Notes on a minibinder for a Gemmatimonas DinB family protein

The target was a DinB family protein from Gemmatimonas sp., possibly one domain of a longer chain.

Target sequence: MSTADHAPERLPTPALGDADGWRAFSATIAARVGTRDPLEILSATVPRLEAALRGRSLAELQCPEAPGRWSVAAVIEHLADAELVFGFRVRQVLTQEAPPLASFDQEAWATVGRYAESEAHQAFALFAALRARHLALYGRLAAADWERVGVHGDRGAESLRTMIRIIAGHDLAHCAQVERILKVPTDA

Starting binder: SEDAFDDEEDIIYALKYLMNGGMSEEDIEELIKALKNASSPEEKAEIVAEFIEKNLDDDEDFIAPIN

Backbone model:
């Protein structure tokens, strides 16, 4: 048990149709970026995860963080699936005028994908390959491309620039999660 | 702003979320004081990022749903 008197309360998921709530939730994720360049965060994620995975046994990587919570392997599988979804949305935004962007039910995808049985290194290889392709894509975009928007059913209109900040904040959150589960020492 | 989501708009939306999310009143008051003392949008963005990182990284129930 941590040194706190109680576990922190879970941040609530916004209700269906609460566009302001979902936009605020996404802004919280993106706010983790601070003043950093989102593309530098995206480019650092694979090396950061690779370092955390180095030398870990299969049992460590498949052990759930707590009953009913994801293992490291499940988190990595989720990152690969999320990267697939993000890559598709980015391509929609680049090729269509204000396209509708489908919601991503990550718990349903985790169930269908049997994340509890996931092998972390195979999931990591997929994530790394997708990320490399997407970083190359982002590096070729013109300034006007970053202003293009898609319309998320729950969050509303999002520019490509906003989408990349959300992805970067999402990366930071999950890297911290993986490092917490594996008890990676915090440097000064 | 016509510059889409600038850092100040992100901070405002993050505050709205955090105030609705069950963070303690003491934590929120501390954040508000720090933001009032900040002199630039960049400083405010760093204050919010640090607050979120400090208060969310220990929360095993926060899985950063992307929807």
């Amino acid at each position: 048990m941590s040194t706190a008197d109680h576990a922190p309360e879970r941040l609530p998921t916004p209700a269906l149709g609460d566009a302001d709530g979902w936009r605020a939730f996404s802004a919280t994720i993106a706010a983790r970026v601070g003043t950093r360049d989102p593309l530098e965060i995206l480019s650092a994620t694979v090396p950061r995860l690779e370092a955390a995975l180095r030398g870990r046994s299969l049992a460590e990587l498949q052990c759930p963080e707590a009953p009913g919570r994801w293992s490291v392997a499940a988190v990595i599988e989720h990152l690969a699936d999320a990267e697939l979804v993000f890559g598709f949305r980015v391509r929609q935004v680049l090729t269509q005028e204000a396209p509708p962007l489908a919601s991503f039910d990550q718990e349903a995808w985790a169930t269908v994908g049997r994340y509890a049985e996931s092998e972390a290194h195979q999931a990591f290889a997929l994530f790394a390959a997708l990320r490399a392709r997407h970083l190359a894509l982002y590096g070729r975009l013109a300034a006007a491309d970053w202003e293009r928007v898609g319309v998320h059913g729950d969050r509303g209109a999002e520019s490509l620039r906003t989408m990349i900040r959300i992805i970067a904040g999402h990366d930071l959150a999950h890297c911290a999660q993986v490092e917490r589960i594996l008890k990676v020492p915090t440097d000064a | 702003s016509e510059d889409a989501f600038d850092d100040e708009e992100d901070i405002i939306y993050a505050l709205k979320y955090l105030m609705n999310g069950g963070m303690s009143e003491e934590d929120i008051e501390e954040l508000i004081k720090a933001l009032k003392n900040a002199s630039s949008p960049e400083e405010k963005a760093e204050i919010v990022a640090e607050f979120i990182e400090k208060n969310l990284d220990d929360d095993e129930d926060f899985i950063a749903p992307i929807n």

No binding was measured for anything described here: the structures and the outcomes alike are computed.

The first mutant was Y13F/I52Q, and it scored below the parent, the starting design. In the parent, the binder's Tyr13, on its first helix, lay against target residues Arg23 and Ala24. Ile52, on the third helix, sat against the target's Thr28, Ala31 and Arg32. The model gave no trustworthy placement for Phe13 or Gln52, so their new contacts can't be read. One possible reason is that Gln52 put a polar group where Ile52 had offered a hydrophobic one, but Y13F came with it and the two weren't separated. The parent was kept.

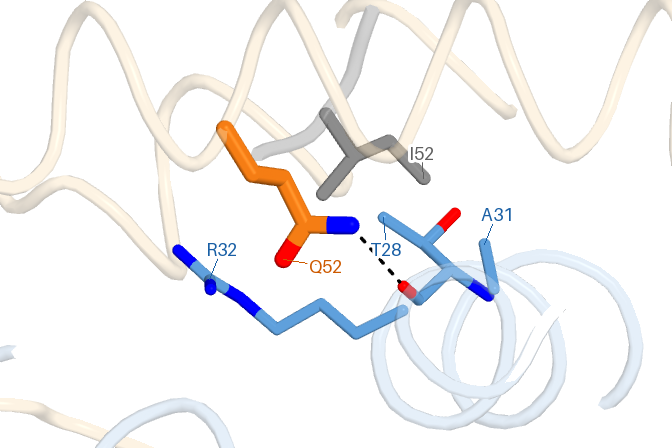
Close-up of I52Q with target residues Thr28, Ala31 and Arg32; the old side chain is gray, the new one orange and the target's residues blue. These views use one predicted model apiece and draw its polar contacts as dashes; the text follows the consensus of the predictions, so the two can differ.

Next came K16R/E46Q, whose predicted affinity was essentially unchanged. Lys16, on the first helix, had made only slight contact with the target's Asp20, and Arg16 found no lasting partner. On the third helix, Glu46 had hydrogen-bonded to the target's Thr35 and rested against it; Gln46 kept the hydrogen bond but not the packing. Glutamine is close to glutamate in size and can also hydrogen-bond, which may be why little was lost. Nearby, the binder's Phe5 moved from Arg23 and Thr162 to Ala31, and Tyr13 left Arg23. The parent stayed in place.

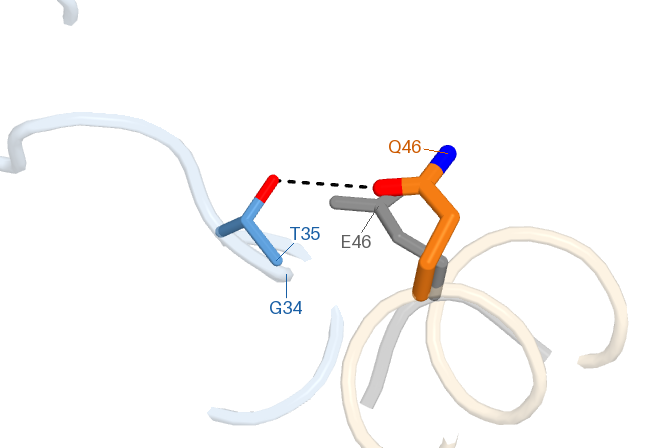
Close-up of E46Q with target residues Gly34 and Thr35.

F5Y/D59Y was also predicted to be about level with the parent. Both changes were in loops. Phe5 had packed against the target's Arg23 and Thr162, while Tyr5 held no stable contact. Asp59 had only brushed Glu9, Arg10, Leu11 and Arg180, and Tyr59 touched Arg10 and Leu11 just as lightly. The whole binder shifted on the target: its Ile11 gained Ala27, Ala14 gained Ala24, and Tyr17 exchanged Leu11 and Phe25 for Gly21. With so much moving, the even result can't be assigned to either change. The parent was not replaced.

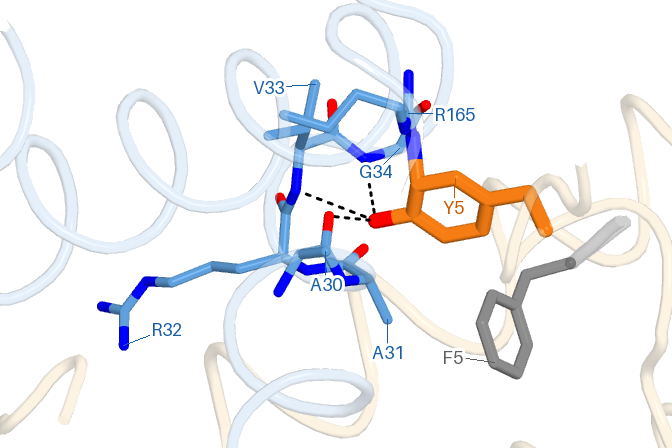
Close-up of F5Y, with the old binder laid onto the new pose, and target residues Ala30, Ala31, Arg32, Val33, Gly34 and Arg165.

I52W tested Ile52 alone, and the mutant came out behind in the prediction. Ile52 still rested on the target's Thr28, Ala31 and Arg32 in the parent, but Trp52 had no reliable modelled position. Tryptophan is hydrophobic too, so lost greasiness can't be the explanation; its much greater bulk may have been too much for a site that held isoleucine. The parent went forward unchanged.

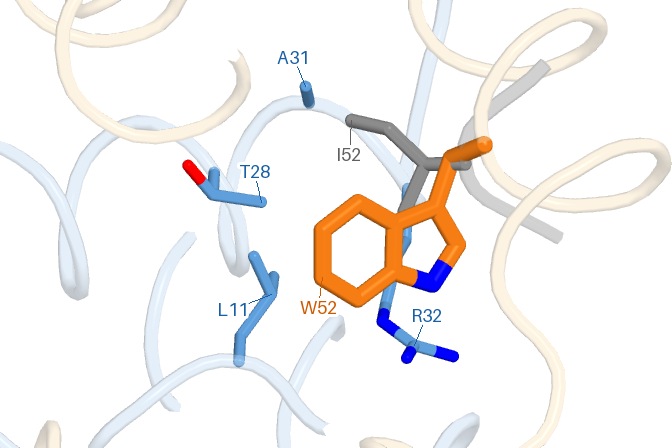
Close-up of I52W with target residues Leu11, Thr28, Ala31 and Arg32.

D10E came out far ahead in the prediction. Asp10, on the binder's first helix, had made only glancing contact with the target's Ala27 and Arg165. Glu10 packed against Ala27, Ala30 and Ala31 and formed a salt bridge with Arg165. Glutamate has the same charge as aspartate on a longer side chain, so extra reach is a likely reason. The one contact lost elsewhere was between the binder's Ile66 and the target's Ile166. D10E became the new parent.

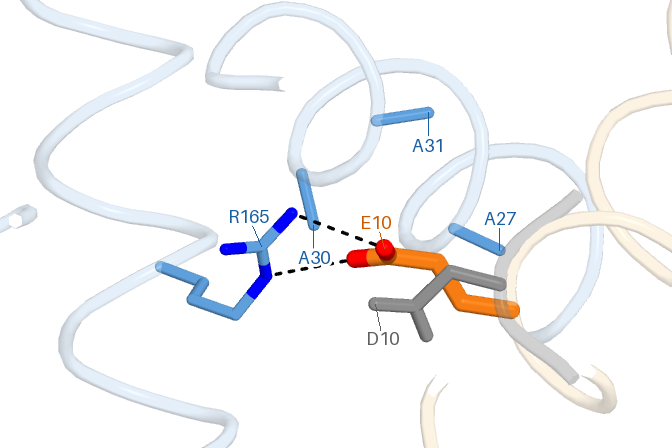
Close-up of D10E with target residues Ala27, Ala30, Ala31 and Arg165.

F62R, in the loop after the third helix, was predicted to destabilize the complex. In this comparison Phe62 made only light contact with the target's Gln177, and Arg62 made equally light contact with Gln106 and Glu107. The binder's Pro65 even gained packing on Trp22. These contacts don't account for the drop. The D10E parent was retained.

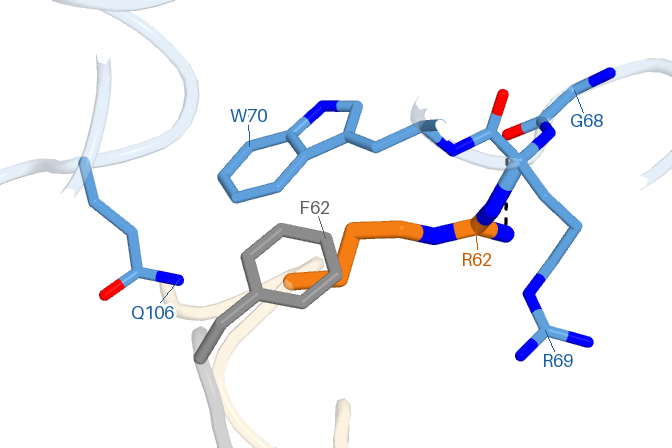
Close-up of F62R, with the old binder laid onto the new pose, and target residues Gly68, Arg69, Trp70 and Gln106.

A49R/A64N scored below the parent. Ala49, on the third helix, had packed on the target's Arg32. Arg49 covered Arg32 and Gly34 but also came near Arg36, another positive charge. In the later loop, Ala64 had grazed Phe25 and Gln106, and Asn64 packed on Trp22 and Gln106. Elsewhere the binder's Tyr13 gained a hydrogen bond to Arg23, Met23 gained packing on Glu9, and Glu46 gained a hydrogen bond to the backbone of Thr35. Despite these gains the mutant fell behind, and repulsion between arginines may have contributed, though the two changes weren't tested apart. The parent was unchanged.

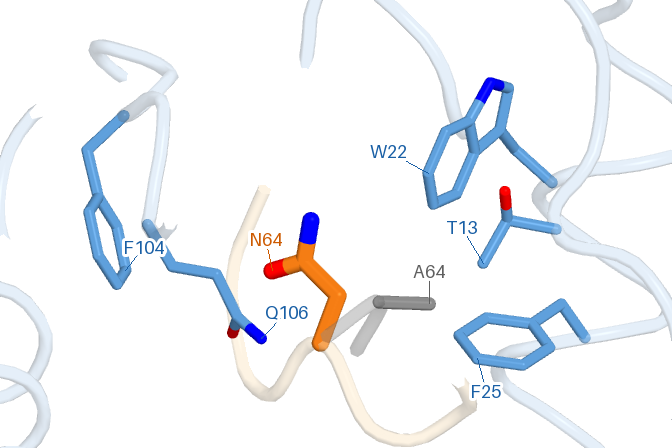
Close-up of A64N with target residues Thr13, Trp22, Phe25, Phe104 and Gln106.

With E60P/P65S, predicted affinity increased. Both changes lay in the loop after the third helix. Glu60 had no stable partner on the target, whereas Pro60 made a hydrogen bond to Arg69 through its backbone. Pro65 had packed on the target's Phe25; Ser65 kept that contact and added a hydrogen bond to Gln106, which proline's side chain cannot make. The binder's Gly21 also gained a backbone-to-backbone hydrogen bond with Leu11, and Ala64 gained a backbone hydrogen bond to Gln106 and packing on His174. The credit belongs to the pair. This double mutant became the parent, still carrying D10E.

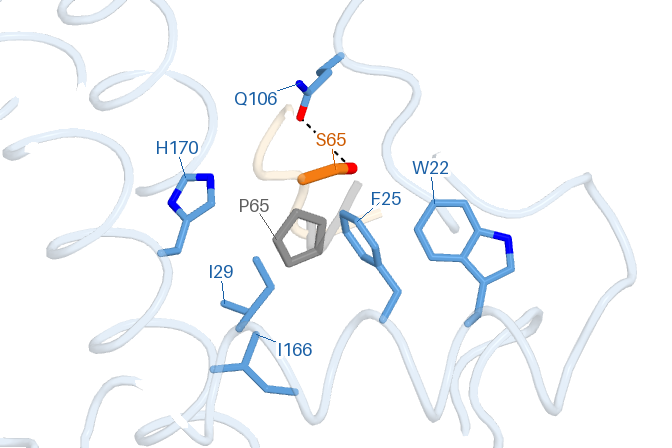
Close-up of P65S with target residues Trp22, Phe25, Ile29, Gln106, Ile166 and His170.

D59W was predicted to destabilize the complex strongly. In this parent, Asp59 formed a salt bridge with the target's Arg10 and packed on Leu11. Trp59 could not be placed with confidence. It carries no charge to pair with Arg10, which may be part of the loss. The earlier D59Y change had less to lose, since Asp59 was then making only light contacts. The parent remained the one with E60P/P65S.

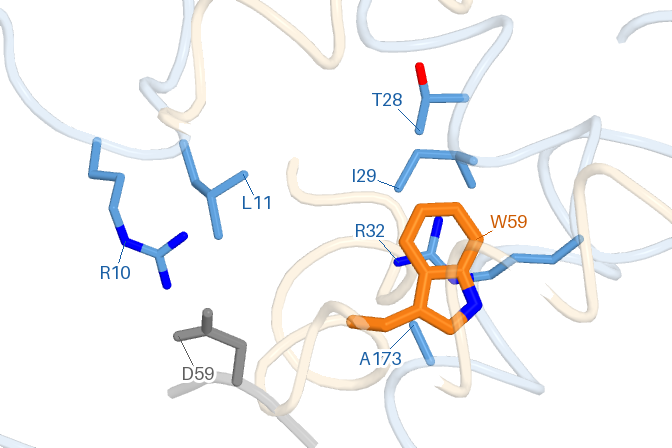
Close-up of D59W, laid onto the earlier design's pose, with target residues Arg10, Leu11, Thr28, Ile29, Arg32 and Ala173.

A14S/A64G came out far behind in the prediction. Ala14, on the first helix, had packed on the target's Thr28, and Ser14 packed on Ala24 instead. In the loop, Ala64 had made a backbone hydrogen bond to Gln106 and packed on His174; Gly64 made its backbone hydrogen bond to His170. The binder's Ile11 gained Ala31, and Tyr17 gained a hydrogen bond to Asp18 and packing on Gly21. Against that, Glu10 lost Ala30, Ala31 and its salt bridge with Arg165. Losing that charge pair probably hurt, but which change disturbed it is unknown. The parent was carried on.

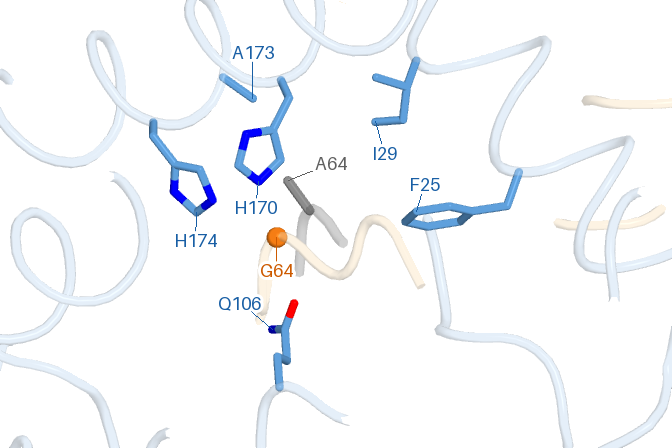
Close-up of A64G with target residues Phe25, Ile29, Gln106, His170, Ala173 and His174.

E46H/S65T scored far below the parent. Glu46 had hydrogen-bonded to and packed against the target's Thr35, and His46 kept no lasting contact. Thr65 did better locally: it held the hydrogen bond to Gln106 and the packing on Phe25, and added packing on Trp22 and Gln106. Elsewhere, Glu10 and Ile52 both lost Ala31, and Gly21 lost its backbone link to Leu11. The lost Thr35 hydrogen bond, which E46Q had preserved, is a plausible factor, but the pair was not split. The parent held its place.

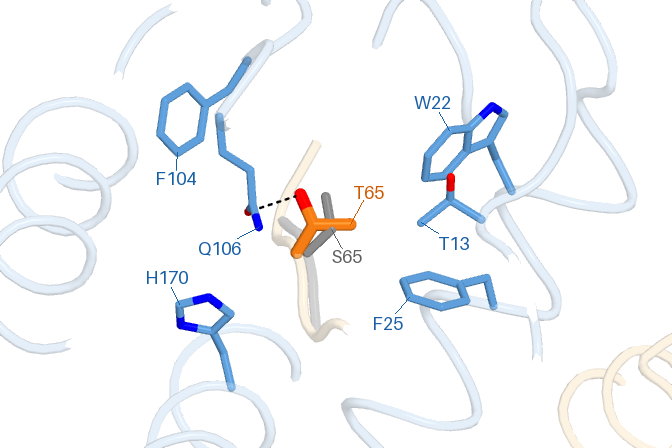
Close-up of S65T with target residues Thr13, Trp22, Phe25, Phe104, Gln106 and His170.

For E10Q/G22D, predicted affinity decreased sharply. Glu10 had packed on the target's Ala27, Ala30 and Ala31 and paired with Arg165, while Gln10 only skimmed Ala27, Ala30 and Arg165. Asp22, in the loop after the first helix, packed on Leu11, where Gly22 had lightly touched Arg10. Three other links vanished: Tyr17's hydrogen bond to the backbone of Leu11, Gly21's backbone link to the same residue, and Asp59's salt bridge with Arg10. Glutamine nearly matches glutamate in size but has no charge, so the missing salt bridge may explain part of the fall; G22D could explain some too. The parent was not displaced.

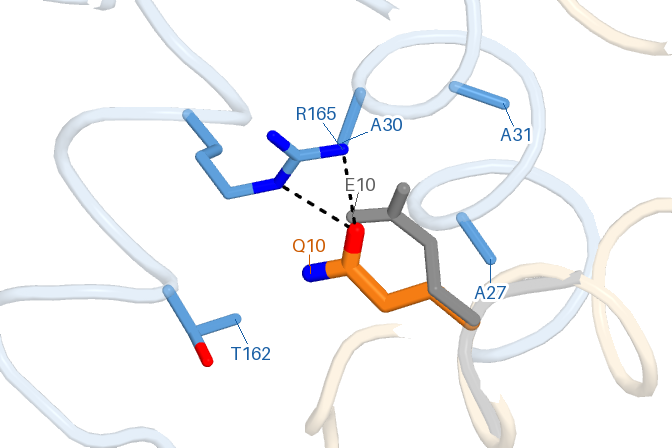
Close-up of E10Q with target residues Ala27, Ala30, Ala31, Thr162 and Arg165.

N67A, at the binder's last residue, scored far below the parent. Asn67 had packed on the target's Trp22 and His152, hydrogen-bonded to Asp154, and used its backbone to bond with Arg89, His152 and Phe104. Ala67 kept only the backbone bond to Arg89 and packed on Phe86 and Phe104. Farther away, Asp57 lost its salt bridge with Arg32 and its packing on Ala176, Gly21 lost Leu11, and Asp27 came close to the like-charged Glu9. Alanine's side chain cannot hydrogen-bond, which probably accounts for some of the loss. The parent was kept.

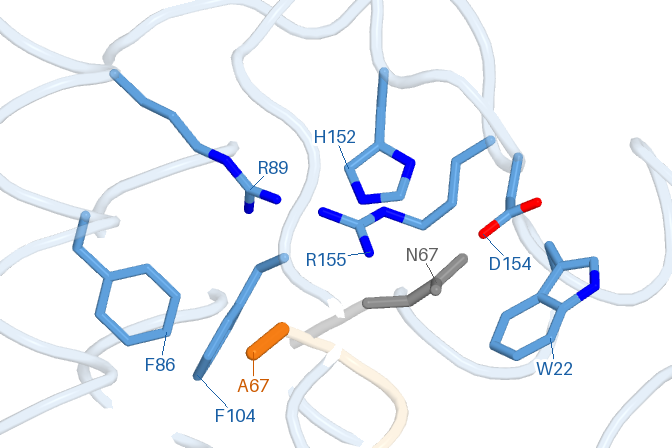
Close-up of N67A with target residues Trp22, Phe86, Arg89, Phe104, His152, Asp154 and Arg155.

D3E/A49G was predicted to stabilize the complex relative to the parent. Asp3, near the start of the binder, had hydrogen-bonded to the target's Ser159 and Thr162, packed on Ser159 and paired with Arg161; Glu3 merely touched Ala157. Ala49 had packed on Arg32, while Gly49 lay lightly near Ala31, Arg32 and Gly34. The binder's Ala4 gained Glu158, and Glu42 lost Thr35. More contacts were lost than gained, so they don't explain the improvement, nor show which change brought it. The double mutant became the parent.

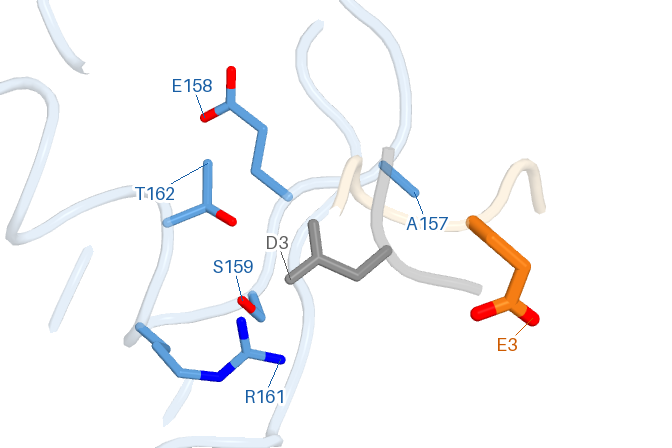
Close-up of D3E with target residues Ala157, Glu158, Ser159, Arg161 and Thr162.

I52H came out far behind in the prediction. Ile52 had covered the target's Thr28, Ala31 and Arg32, and His52 kept only Arg32. Phe5 also lost its backbone hydrogen bond to Thr162, Gly21 its link to Leu11, and Asp61 its salt bridge with Arg10. Histidine is more polar than isoleucine, which may suit the Thr28 and Ala31 side of this site poorly. The parent stood.

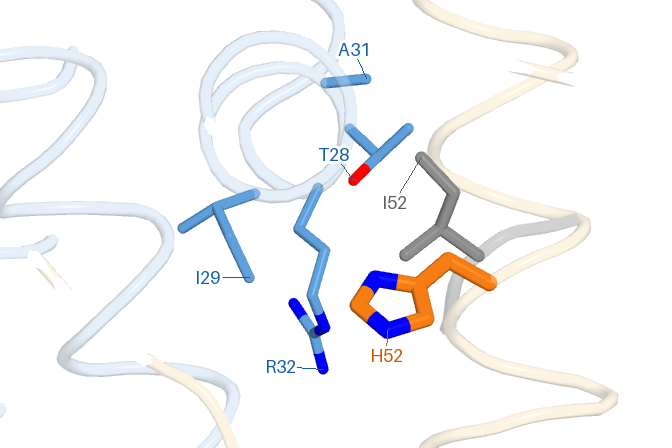
Close-up of I52H with target residues Thr28, Ile29, Ala31 and Arg32.

The best design overall was therefore the D3E/A49G mutant, which also carried D10E, E60P and P65S. It was predicted to bind far better than the starting design, with a confidently modelled interface.

Final binder: SEEAFDDEEEIIYALKYLMNGGMSEEDIEELIKALKNASSPEEKAEIVGEFIEKNLDDDPDFIASIN

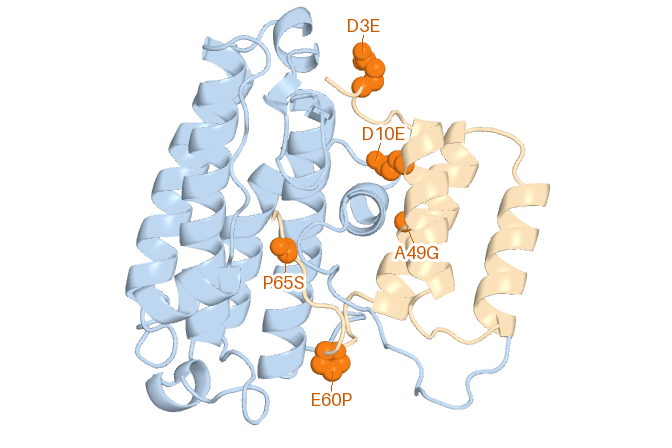
The whole final complex, with the target pale blue, the binder pale orange and the side chains that differ from the start shown as orange spheres.

Taken together, the predictions favor a binder that sets a glutamate at position 10 against the target's Ala27, Ala30 and Ala31, within reach of Arg165. Aspartate did much worse there, and glutamine appeared to as well, though it was tested alongside G22D. Position 52 favors isoleucine over Thr28, Ala31 and Arg32; glutamine, tryptophan and histidine all fell behind, the first of them in a pair. Position 67 wants asparagine, near Trp22, His152 and Asp154, rather than alanine. Phenylalanine is preferred to arginine at 62, for reasons the contacts leave open.

Other lessons are less certain. An acid at 59 can pair with Arg10, and tryptophan there was costly, although tyrosine broke even in a pair. Position 46 seems to need a hydrogen bond to Thr35, which glutamate and glutamine made and histidine did not. Serine at 65 and proline at 60 helped together, as did glutamate at 3 and glycine at 49. Arginine at 49 is best avoided, being close to Arg32 and Arg36, though it too was tested only in a pair. Tyr17, which lies along Leu11, Pro12, Ala24, Phe25 and Thr28 in the final model, was never changed, so its importance is suggested by its contacts alone.